Antibody Fv design against a bacterial FeS cluster biogenesis domain-containing protein

Target sequence: MHIQFTDEAGKLLDGLMADSGRSVLRLEYDTDDCGCGVHGVPLMRLDDKTDPADMHVESDRYTVVMNGEQSLFFRKNMTVEVFKGAFRLKSDEGILNPVISVKQVKEKAEVL

Starting Fv, with VH and VL each numbered sequentially: VH: QVQLVQSGAEVKKPGASVKVSCKASGYTFTRSTMHWVRQAPGQGLEWIGKINPSDGNTHFNQKFEDRATLTVDRSTSTVYMELSSLRSEDTAVYYCAKQDNNALDYWGQGTTVTVSS VL: DIQMTQSPSSLSASVGDRVTITCRTSGNIVNQLAWYQQKPGKAPKLLIYNAKYLEDAVPSRFSGSGSGTDYTLTISSLQPEDFATYYCQHDDSLSSTFGGGTKVEIK

Structure prediction before any mutation:
């Protein structure tokens, strides 16, 4: 599984990482937005650490991790780009999430 | 196995140009940015620039912006670095290097370029 | 552009010594820093990526530490094969910069 970043996405992420001191990208599949339990959205968040159980996603630019049990909601080849001031996650098979807001990326993932 | 194989040594006169090739194998060429780095005799490493093989986008050290050109041939998995208006201080070993995790994990063997009158 | 100050420029040490090399940056680079080893006549070799992570097959006596603008490469017990020149590097989406290098020599 591989993820790449456009120059514009990398510039924006580098700035967000510098501002927060967090340098890990965590891919998540969030079901809370849909409320349906089987329908959700792929997201990404900044994190300050990795966990031993994390699955690593290949990237030439960042440390990218996820819960391996959620990998089926993502694709083998992904690209993060910027569109109208927000991130867009797409794959070779289509758009996975058309809008991931900067505010959402900056929010720390809470452990339940 | 990842390999970066560079073209052979070059001897040039001042004012000429040089074009060095770097053929990549053992990984998906378009997934990794390729860097060019040089080292003059007895000196440190000096970054020249980088190219993203997927879209051809380039970034350069300001020192080389006017004289350096980076290109790719996706069909042969090859990156080219051209340096024009050569001077004696351009005498160096020129390396290509592959990016992973924001670092240069594999390097070519180096290409010696000698600029002399 | 980020400026990199690597120190010392050279040092002399004995086998078994603990060696510390520092790299300071002009702005917060958020652990986007790598360390390389270079021996005469050879291409550089990646040791540490993202400030702290050891590259595969690199001996565990090498470690990286630091954050923000201050980063350190440590060799806990210097071995004969460790006499080389070491470089730090910062890379981001737009540019890259190497430190000036640190030559580690036999005392």
């Amino acid at each position: 599984m591989h993820i790449q970043f456009t120059d514009e996405a990398g510039k924006l992420l580098d700035g967000l990482m510098a501002d927060s001191g967090r340098s890990v990208l965590r891919l998540e599949y969030d079901t809370d937005d849909c409320g349906c339990g089987v329908h959700g959205v792929p997201l990404m968040r900044l994190d300050d650490k990795t966990d031993p159980a994390d699955m690593h996603v290949e990237s030439d630019r960042y440390t990218v991790v996820m819960n391996g049990e959620q990998s089926l909601f993502f694709r083998k080849n992904m690209t993060v780009e910027v569109f109208k001031g927000a991130f867009r996650l797409k794959s070779d098979e289509g758009i996975l999430n058309p809008v991931i807001s900067v505010k959402q990326v900056k929010e720390k993932a809470e452990v339940l | 196995q990842v390999q970066l194989v560079q073209s052979g040594a070059e001897v040039k006169k001042p004012g000429a140009s040089v074009k060095v090739s770097c053929k990549a194998s053992g990984y998906t060429f378009t997934r990794s940015t390729m860097h060019w780095v040089r080292q003059a005799p007895g000196q440190g490493l000096e970054w020249i620039g980088k190219i993203n093989p997927s879209d051809g986008n380039t970034h350069f050290n300001q020192k080389f912006e006017d004289r350096a050109t980076l290109t790719v041939d996706r069909s042969t998995s090859t990156v080219y670095m051209e340096l024009s208006s050569l001077r004696s201080e351009d005498t160096a070993v020129y390396y290509c290097a592959k990016q992973d995790n924001n670092a240069l994990d594999y390097w070519g063997q180096g290409t010696t370029v000698t600029v002399s009158s | 552009d980020i400026q990199m100050t690597q120190s010392p420029s050279s040092l002399s040490a004995s086998v078994g010594d603990r060696v510390t090399i520092t790299c300071r940056t002009s702005g917060n680079i958020v652990n986007q820093l790598a360390w390389y080893q270079q021996k005469p006549g050879k291409a550089p070799k990646l040791l540490i990526y993202n400030a702290k992570y050891l590259e595969d097959a690199v001996p565990s006596r090498f470690s990286g530490s630091g954050s923000g603008t201050d980063y350190t490469l440590t060799i806990s017990s210097l071995q004969p094969e460790d006499f080389a020149t070491y470089y730090c590097q910062h890379d981001d989406s737009l540019s890259s910069t190497f430190g000036g290098g640190t030559k580690v020599e036999i005392k």

All structures were modelled, and every binding outcome is a prediction drawn from those models, not a measurement.

Variant 1. VH D100Q/VL V30F had a predicted consequence for complex formation: a loss against the reference, the best design so far and here the starting Fv. In CDR-H3, VH D100 had only grazed target S59 and D60, while Q100 hydrogen-bonded to the S59 backbone. In CDR-L1, VL V30 had packed against target M17, A18, G21 and S23, but F30 kept only A18 and G21. VL S93 and L94 also lost their contacts with target K11. The ring may have been too bulky for this surface, though neither edit was tested alone. Both were dropped.

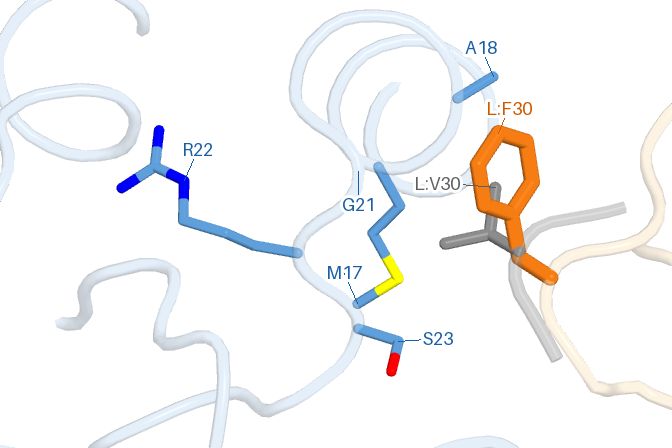
VL V30F beside target M17, A18, G21, R22 and S23, with the old side chain in gray, the new one in orange and target residues in blue. The close-ups each come from a single predicted structure, whose polar contacts are dashed; only those that persist from model to model count as bonds in the text.

Variant 2. The binder carrying VH Q99Y/N101E was predicted to underperform the reference by a wide margin. Both positions lie in CDR-H3, where Q99 had packed against target D60 and each residue had hydrogen-bonded to its backbone. The variant could not be placed reliably on the target. A large ring or an added negative charge near this acidic loop could have been responsible, and neither was kept.

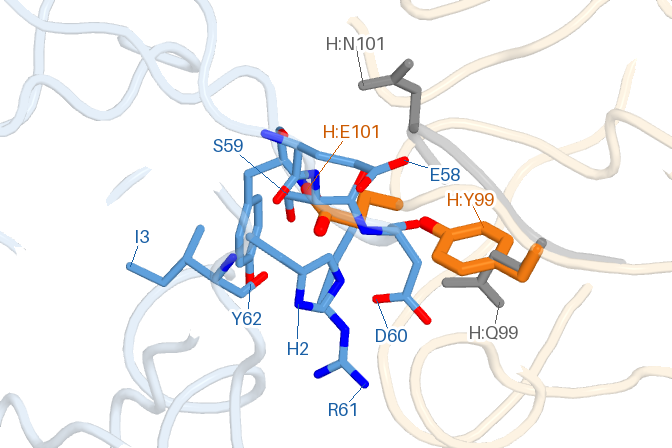
VH Q99Y/N101E laid onto the reference pose, with target H2, I3 and E58 to Y62.

Variant 3. In this binder, VL S93A boosted predicted binding. The CDR-L3 serine had hydrogen-bonded to target D14 and the K11 backbone. Alanine gave up the side-chain bonds but kept the packing on target G10 and the backbone bond to D14, while VH R31 gained a backbone bond to target H2. A close fit against this helix apparently mattered more than the hydroxyl, which is costly to strip of water. This variant became the reference.

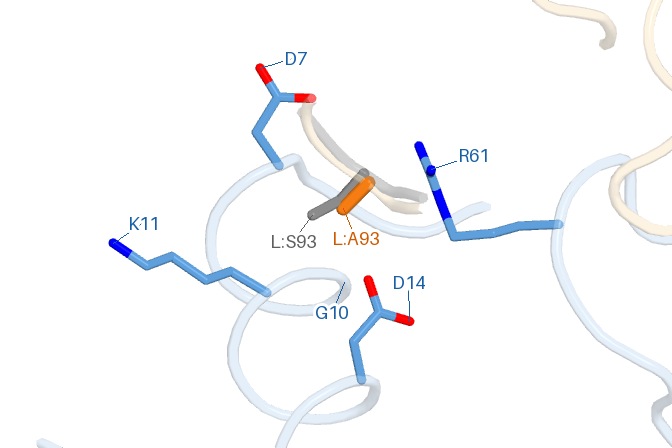
VL S93A near target D7, G10, K11, D14 and R61.

Variant 4. As for VH R31F/D100L with VL D92P, the binder ended up binding better in the prediction. In CDR-H1, VH F31 retained the arginine's packing and backbone bond with target H2 but lost its bond to N77. VH L100 packed against target E58, which the aspartate had not. In CDR-L3, VL P92 removed a negative charge close to target D14 and made a backbone bond to R61. Elsewhere, VL V30 added contacts with target R22 and S23, VL L94 reached D7, and VL Q32 lost its bond to D14. Shedding acidic side chains plausibly suited this acidic surface, but the comparison could not apportion credit. All three edits entered the reference.

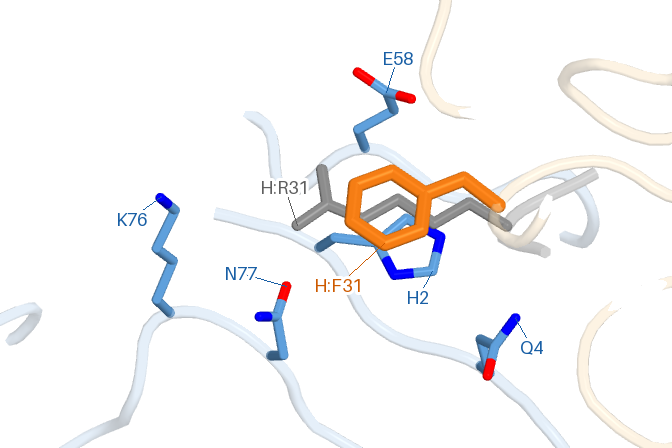
VH R31F near target H2, Q4, E58, K76 and N77.

Variant 5. With the reference as the baseline, VL L94V left predicted affinity about level. The CDR-L3 leucine had packed against target D7 and K11, whereas the shorter valine only brushed D7. VH T30 also lost its backbone bond to target Q4. These contacts seemed to contribute little, and leucine stayed.

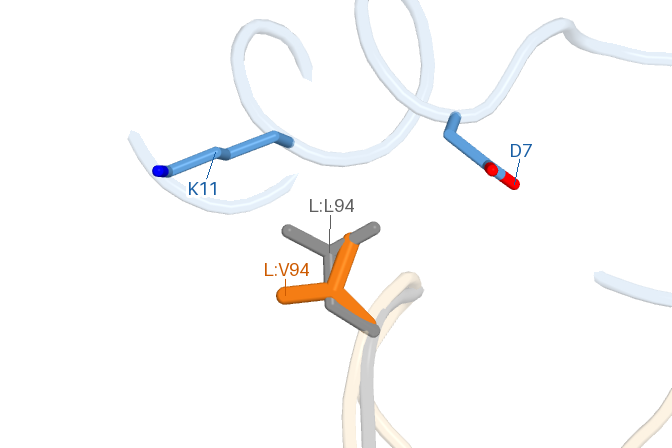
VL L94V beside target D7 and K11.

Variant 6. VH F31Y brought a large predicted loss in complex formation. Phenylalanine had rested against target H2 and bonded to it through the backbone, but with tyrosine the model found no dependable arrangement of the complex. The site may have lacked room or a partner for the added hydroxyl, although no contacts were available to confirm this. F31 was retained.

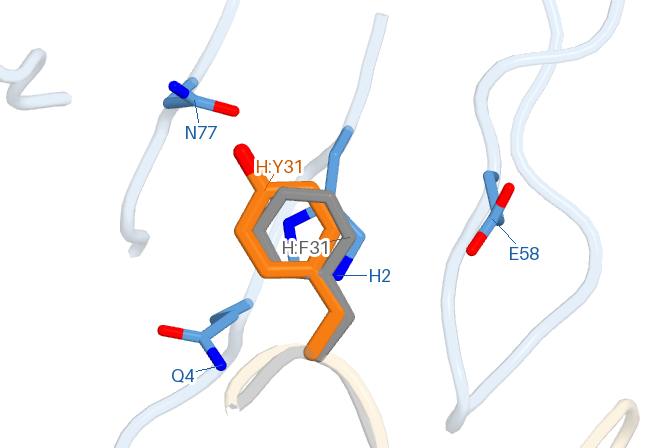
VH F31Y superimposed on the reference pose, with target H2, Q4, E58 and N77.

Variant 7. The binder carrying VL N50G fell short of the reference in predicted binding. The CDR-L2 asparagine had hydrogen-bonded to target T63, and glycine made no lasting contact. Since this was the only edit, the result suggested that the small polar side chain was useful here. N50 stayed.

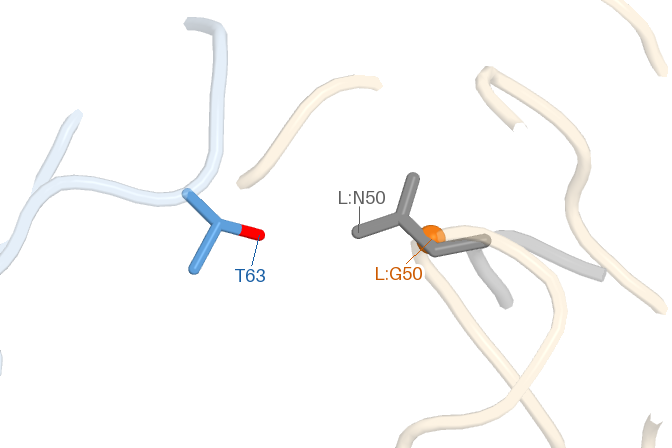
VL N50G beside target T63.

Variant 8. In this binder, VH F31R sharply reduced predicted binding. Restoring the original arginine exchanged the backbone bond to target H2 for one to Q4, gave packing on both and recovered the bond to N77. VH N102 also gained a bond to the target R61 backbone. These added contacts did not explain the loss, but the reversion isolated phenylalanine as valuable in this background, perhaps because a rigid nonpolar ring lay better against the histidine. The edit was discarded.

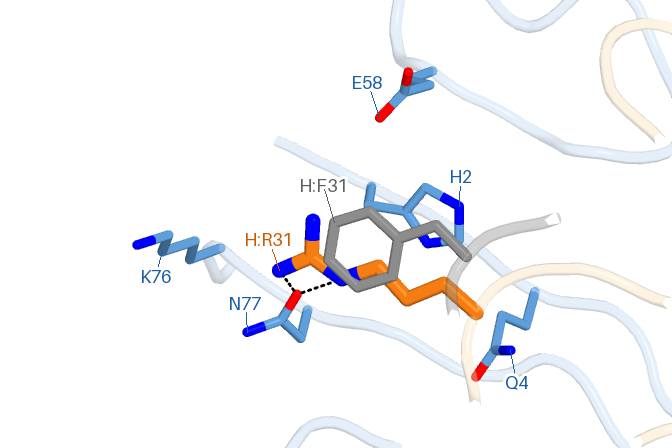
VH F31R among target H2, Q4, E58, K76 and N77.

Variant 9. As for VL P92S, the binder was predicted to bind far worse. Serine preserved the backbone bond to target R61, so the differences lay elsewhere. VL V30 lost its packing on target R22 and its bond to S23, and VH T30 lost its bond to Q4, while VL Q32 bonded to D14 and VH N102 to R61. Proline restricts the backbone and may have held CDR-L3 in a favorable shape. It remained in the reference.

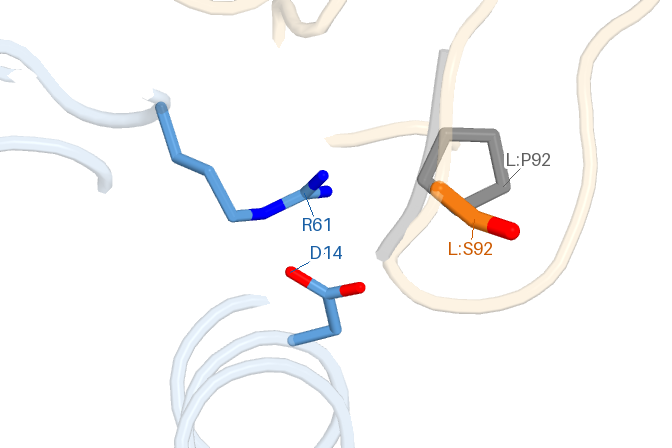
VL P92S near target D14 and R61.

Variant 10. Against the reference, VH N57Y greatly lowered predicted affinity. At this CDR-H2 position, both residues made only marginal contact with target D7, so local contacts offered no explanation. Farther away, VH T30 and VL V30 lost the same contacts as with VL P92S, while VH N102, VL Q32 and VL A93 gained others. The larger ring may have shifted how the Fv sat. N57 was kept.

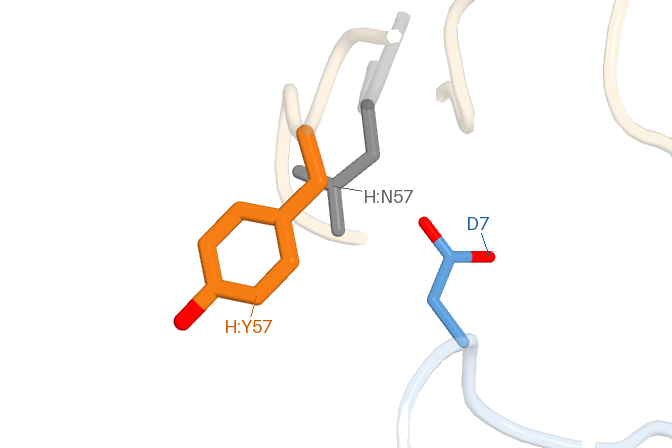
VH N57Y beside target D7.

Variant 11. For VH N102Y/VL Q32L, the predicted consequence was a large loss. In CDR-H3, VH N102 had packed on target R61 and bonded to the backbones of D60 and Y62. Tyrosine instead bonded to D14 and the R61 backbone, and packed on R61 and Y62. In CDR-L1, VL L32 packed on target S23, which glutamine had only skimmed. The new contacts did not account for the result, although crowding or the lost D60 bond might have contributed. Neither edit was kept.

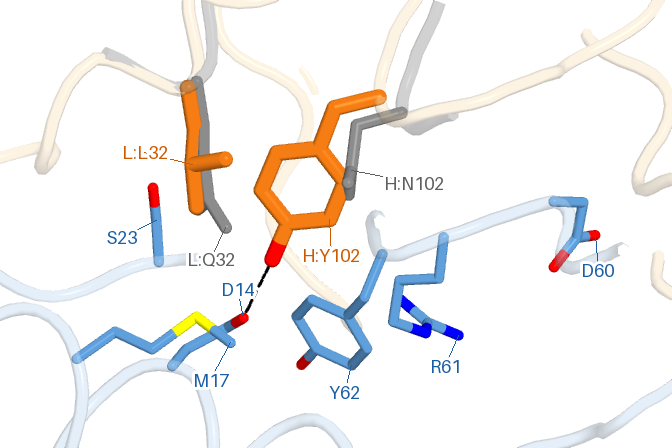
VH N102Y/VL Q32L with target D14, M17, S23, D60, R61 and Y62.

Variant 12. The binder carrying VH F31V/S54T was predicted to trail the reference badly. V31 still packed against target H2 but lost the backbone bond, while T54 in CDR-H2 stayed at the fringe of target Q4, as serine had. VH T30 and VL V30 again lost contacts. Valine was probably a poor substitute for the flat ring, though the threonine could not be excluded as a cause. The reference was unchanged.

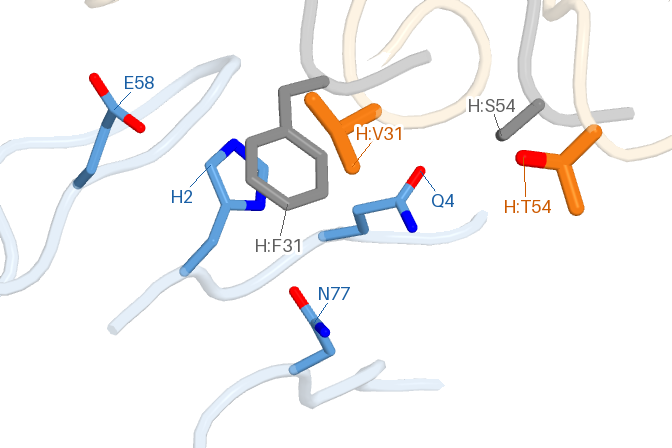
VH F31V/S54T near target H2, Q4, E58 and N77.

Variant 13. In this binder, VH S54F/VL P92R reduced predicted binding. VH F54 packed on target Q4, which serine had hardly reached. VL R92 traded proline's backbone bond to target R61 for packing, a hydrogen bond and a salt bridge with D14. The backbone bonds from VH T30 to target Q4 and from VL V30 to S23 disappeared. Charge pairing may not have repaid the loss of proline's rigidity, but the edits were not separated. Both were dropped.

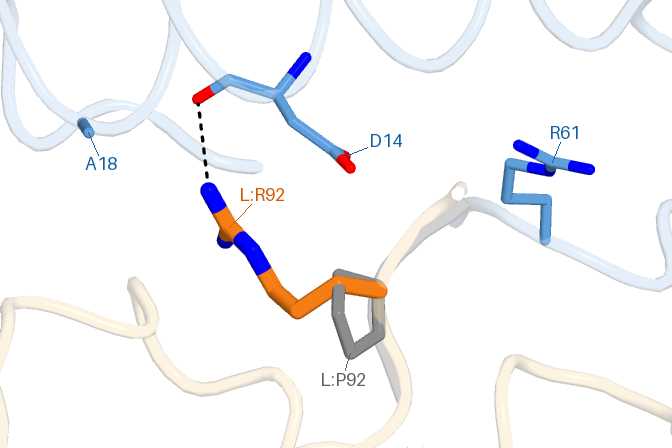
VL P92R near target D14, A18 and R61.

Variant 14. As for VH N101D/VL A93N, the binder ended up far weaker in the prediction. VH N101 had made backbone bonds with target S59 and D60, and VL A93 had packed on G10 and R61 and bonded to D14. The variant had no trustworthy binding mode. As in variant 2, an acid had been placed beside the target's acidic loop, but asparagine could also have crowded the space that alanine filled. Neither edit was carried forward.

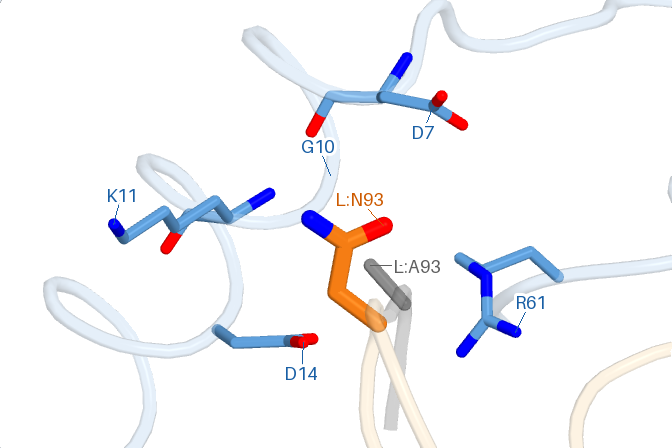
VL A93N overlaid on the reference pose, with target D7, G10, K11, D14 and R61.

Variant 15. Relative to the reference, VH N102G/VL V30G raised predicted affinity. VH G102 gave up packing on target R61 and the bond to Y62, but bonded backbone to backbone with both D60 and R61. VL G30 only skirted the target M17 to S23 patch that valine had packed against. Nearby, VL N28 packed on target A18 and VL Q32 bonded to D14, while VH F31 reached E58. VH T30, VH H59 and VL L94 lost contacts with target Q4, D7 and K11, respectively. Removing side chains may have let the loops settle more comfortably, though neither glycine could be credited alone. This variant became the reference.

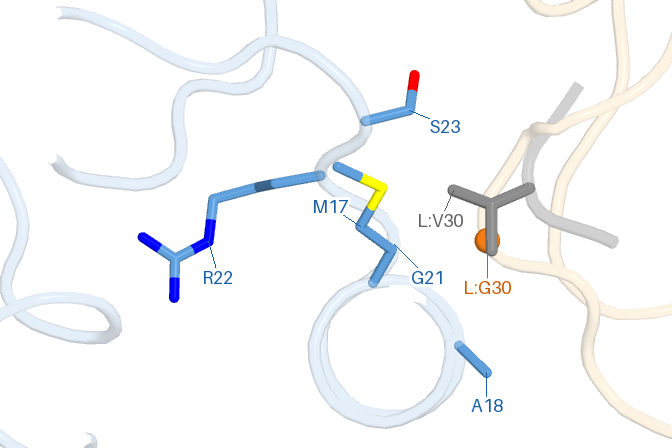
VL V30G beside target M17, A18, G21, R22 and S23.

Variant 16. VH T33E/Q99L with VL Y53N made little predicted difference to complex formation. In CDR-H1, VH E33 kept the backbone bond to target D60 but replaced threonine's side-chain bond with a like-charge approach, and formed a salt bridge with R61. VH L99 still packed on D60 without glutamine's hydrogen bond. In CDR-L2, VL N53 lost tyrosine's bond to the target T50 backbone, and VL K52 lost its bond to D48. The salt bridge may have offset these losses, or the bonds may have mattered little. The reference stood.

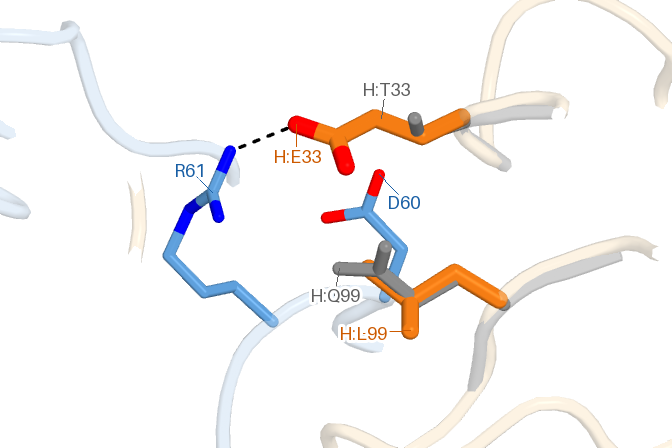
VH T33E/Q99L beside target D60 and R61.

Variant 17. The binder carrying VH F31L with VL I29T/P92I underperformed the reference in predicted binding. VH L31 packed on target H2 and Q4 in place of H2 and E58. In CDR-L1, VL T29 lost isoleucine's faint contact with target A18, while VL I92 packed on D14, which proline now only grazed. VL N28, N31 and N50 gained bonds to the target backbone, but VH Q99 lost its bond to D60 and VL A93 its packing on G10 and R61. The result fitted the earlier preference for VH F31 and VL P92 without isolating either. The edits were dropped.

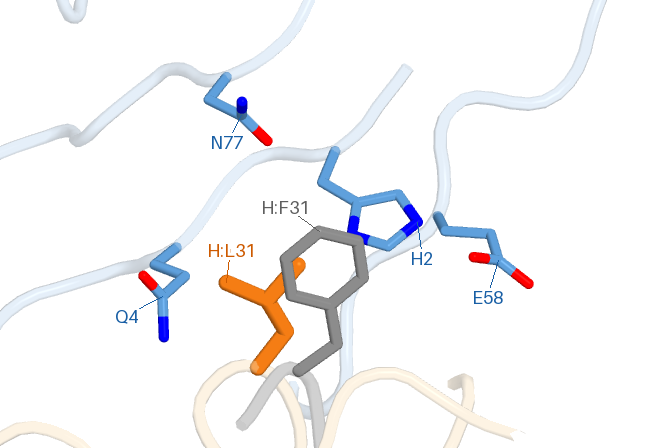
VH F31L near target H2, Q4, E58 and N77.

The best design overall was variant 15, which carried VH R31F/D100L/N102G and VL V30G/D92P/S93A. It was predicted to bind far better than the starting Fv, with a confidently modelled interface.

Final sequence: VH: QVQLVQSGAEVKKPGASVKVSCKASGYTFTFSTMHWVRQAPGQGLEWIGKINPSDGNTHFNQKFEDRATLTVDRSTSTVYMELSSLRSEDTAVYYCAKQLNGALDYWGQGTTVTVSS VL: DIQMTQSPSSLSASVGDRVTITCRTSGNIGNQLAWYQQKPGKAPKLLIYNAKYLEDAVPSRFSGSGSGTDYTLTISSLQPEDFATYYCQHDPALSSTFGGGTKVEIK

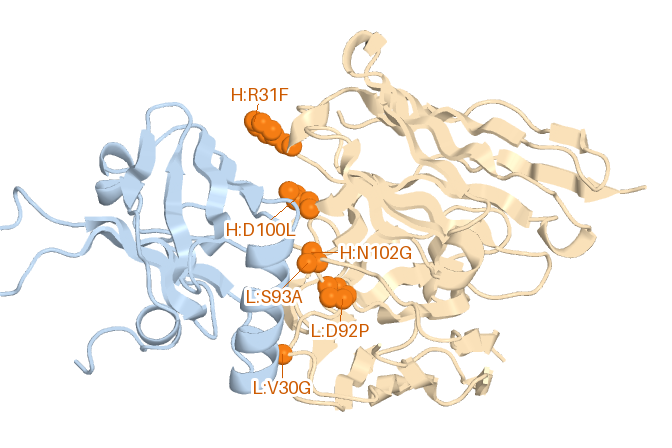
The whole final complex, with the target in pale blue, the binder in pale orange and side chains that differ from the start as orange spheres.

The predictions favored a binder that met the target's S59 to R61 loop largely through backbone hydrogen bonds, from VH N101 and G102, with VH T33 and Q99 also engaging D60. Against target H2 and E58, they favored phenylalanine at VH 31 over every alternative tried. Along the target helix bearing G10 and D14, they favored compact nonpolar residues, proline at VL 92 and alanine at VL 93. Asparagine was preferred at VL 50, facing target T63, and at VH 57, facing D7. Leucine at VH 100 and the glycines at VH 102 and VL 30 belonged to the best design but were supported only in combination, and VL 94 tolerated a smaller side chain.

The predictions argued against a tyrosine at VH 31 or 57 and, less certainly, against large rings at VH 99, VH 102 or VL 30 and acids at VH 101. Added hydrogen bonds and salt bridges did not reliably improve predicted binding, and a close, uncrowded fit appeared to be the better guide.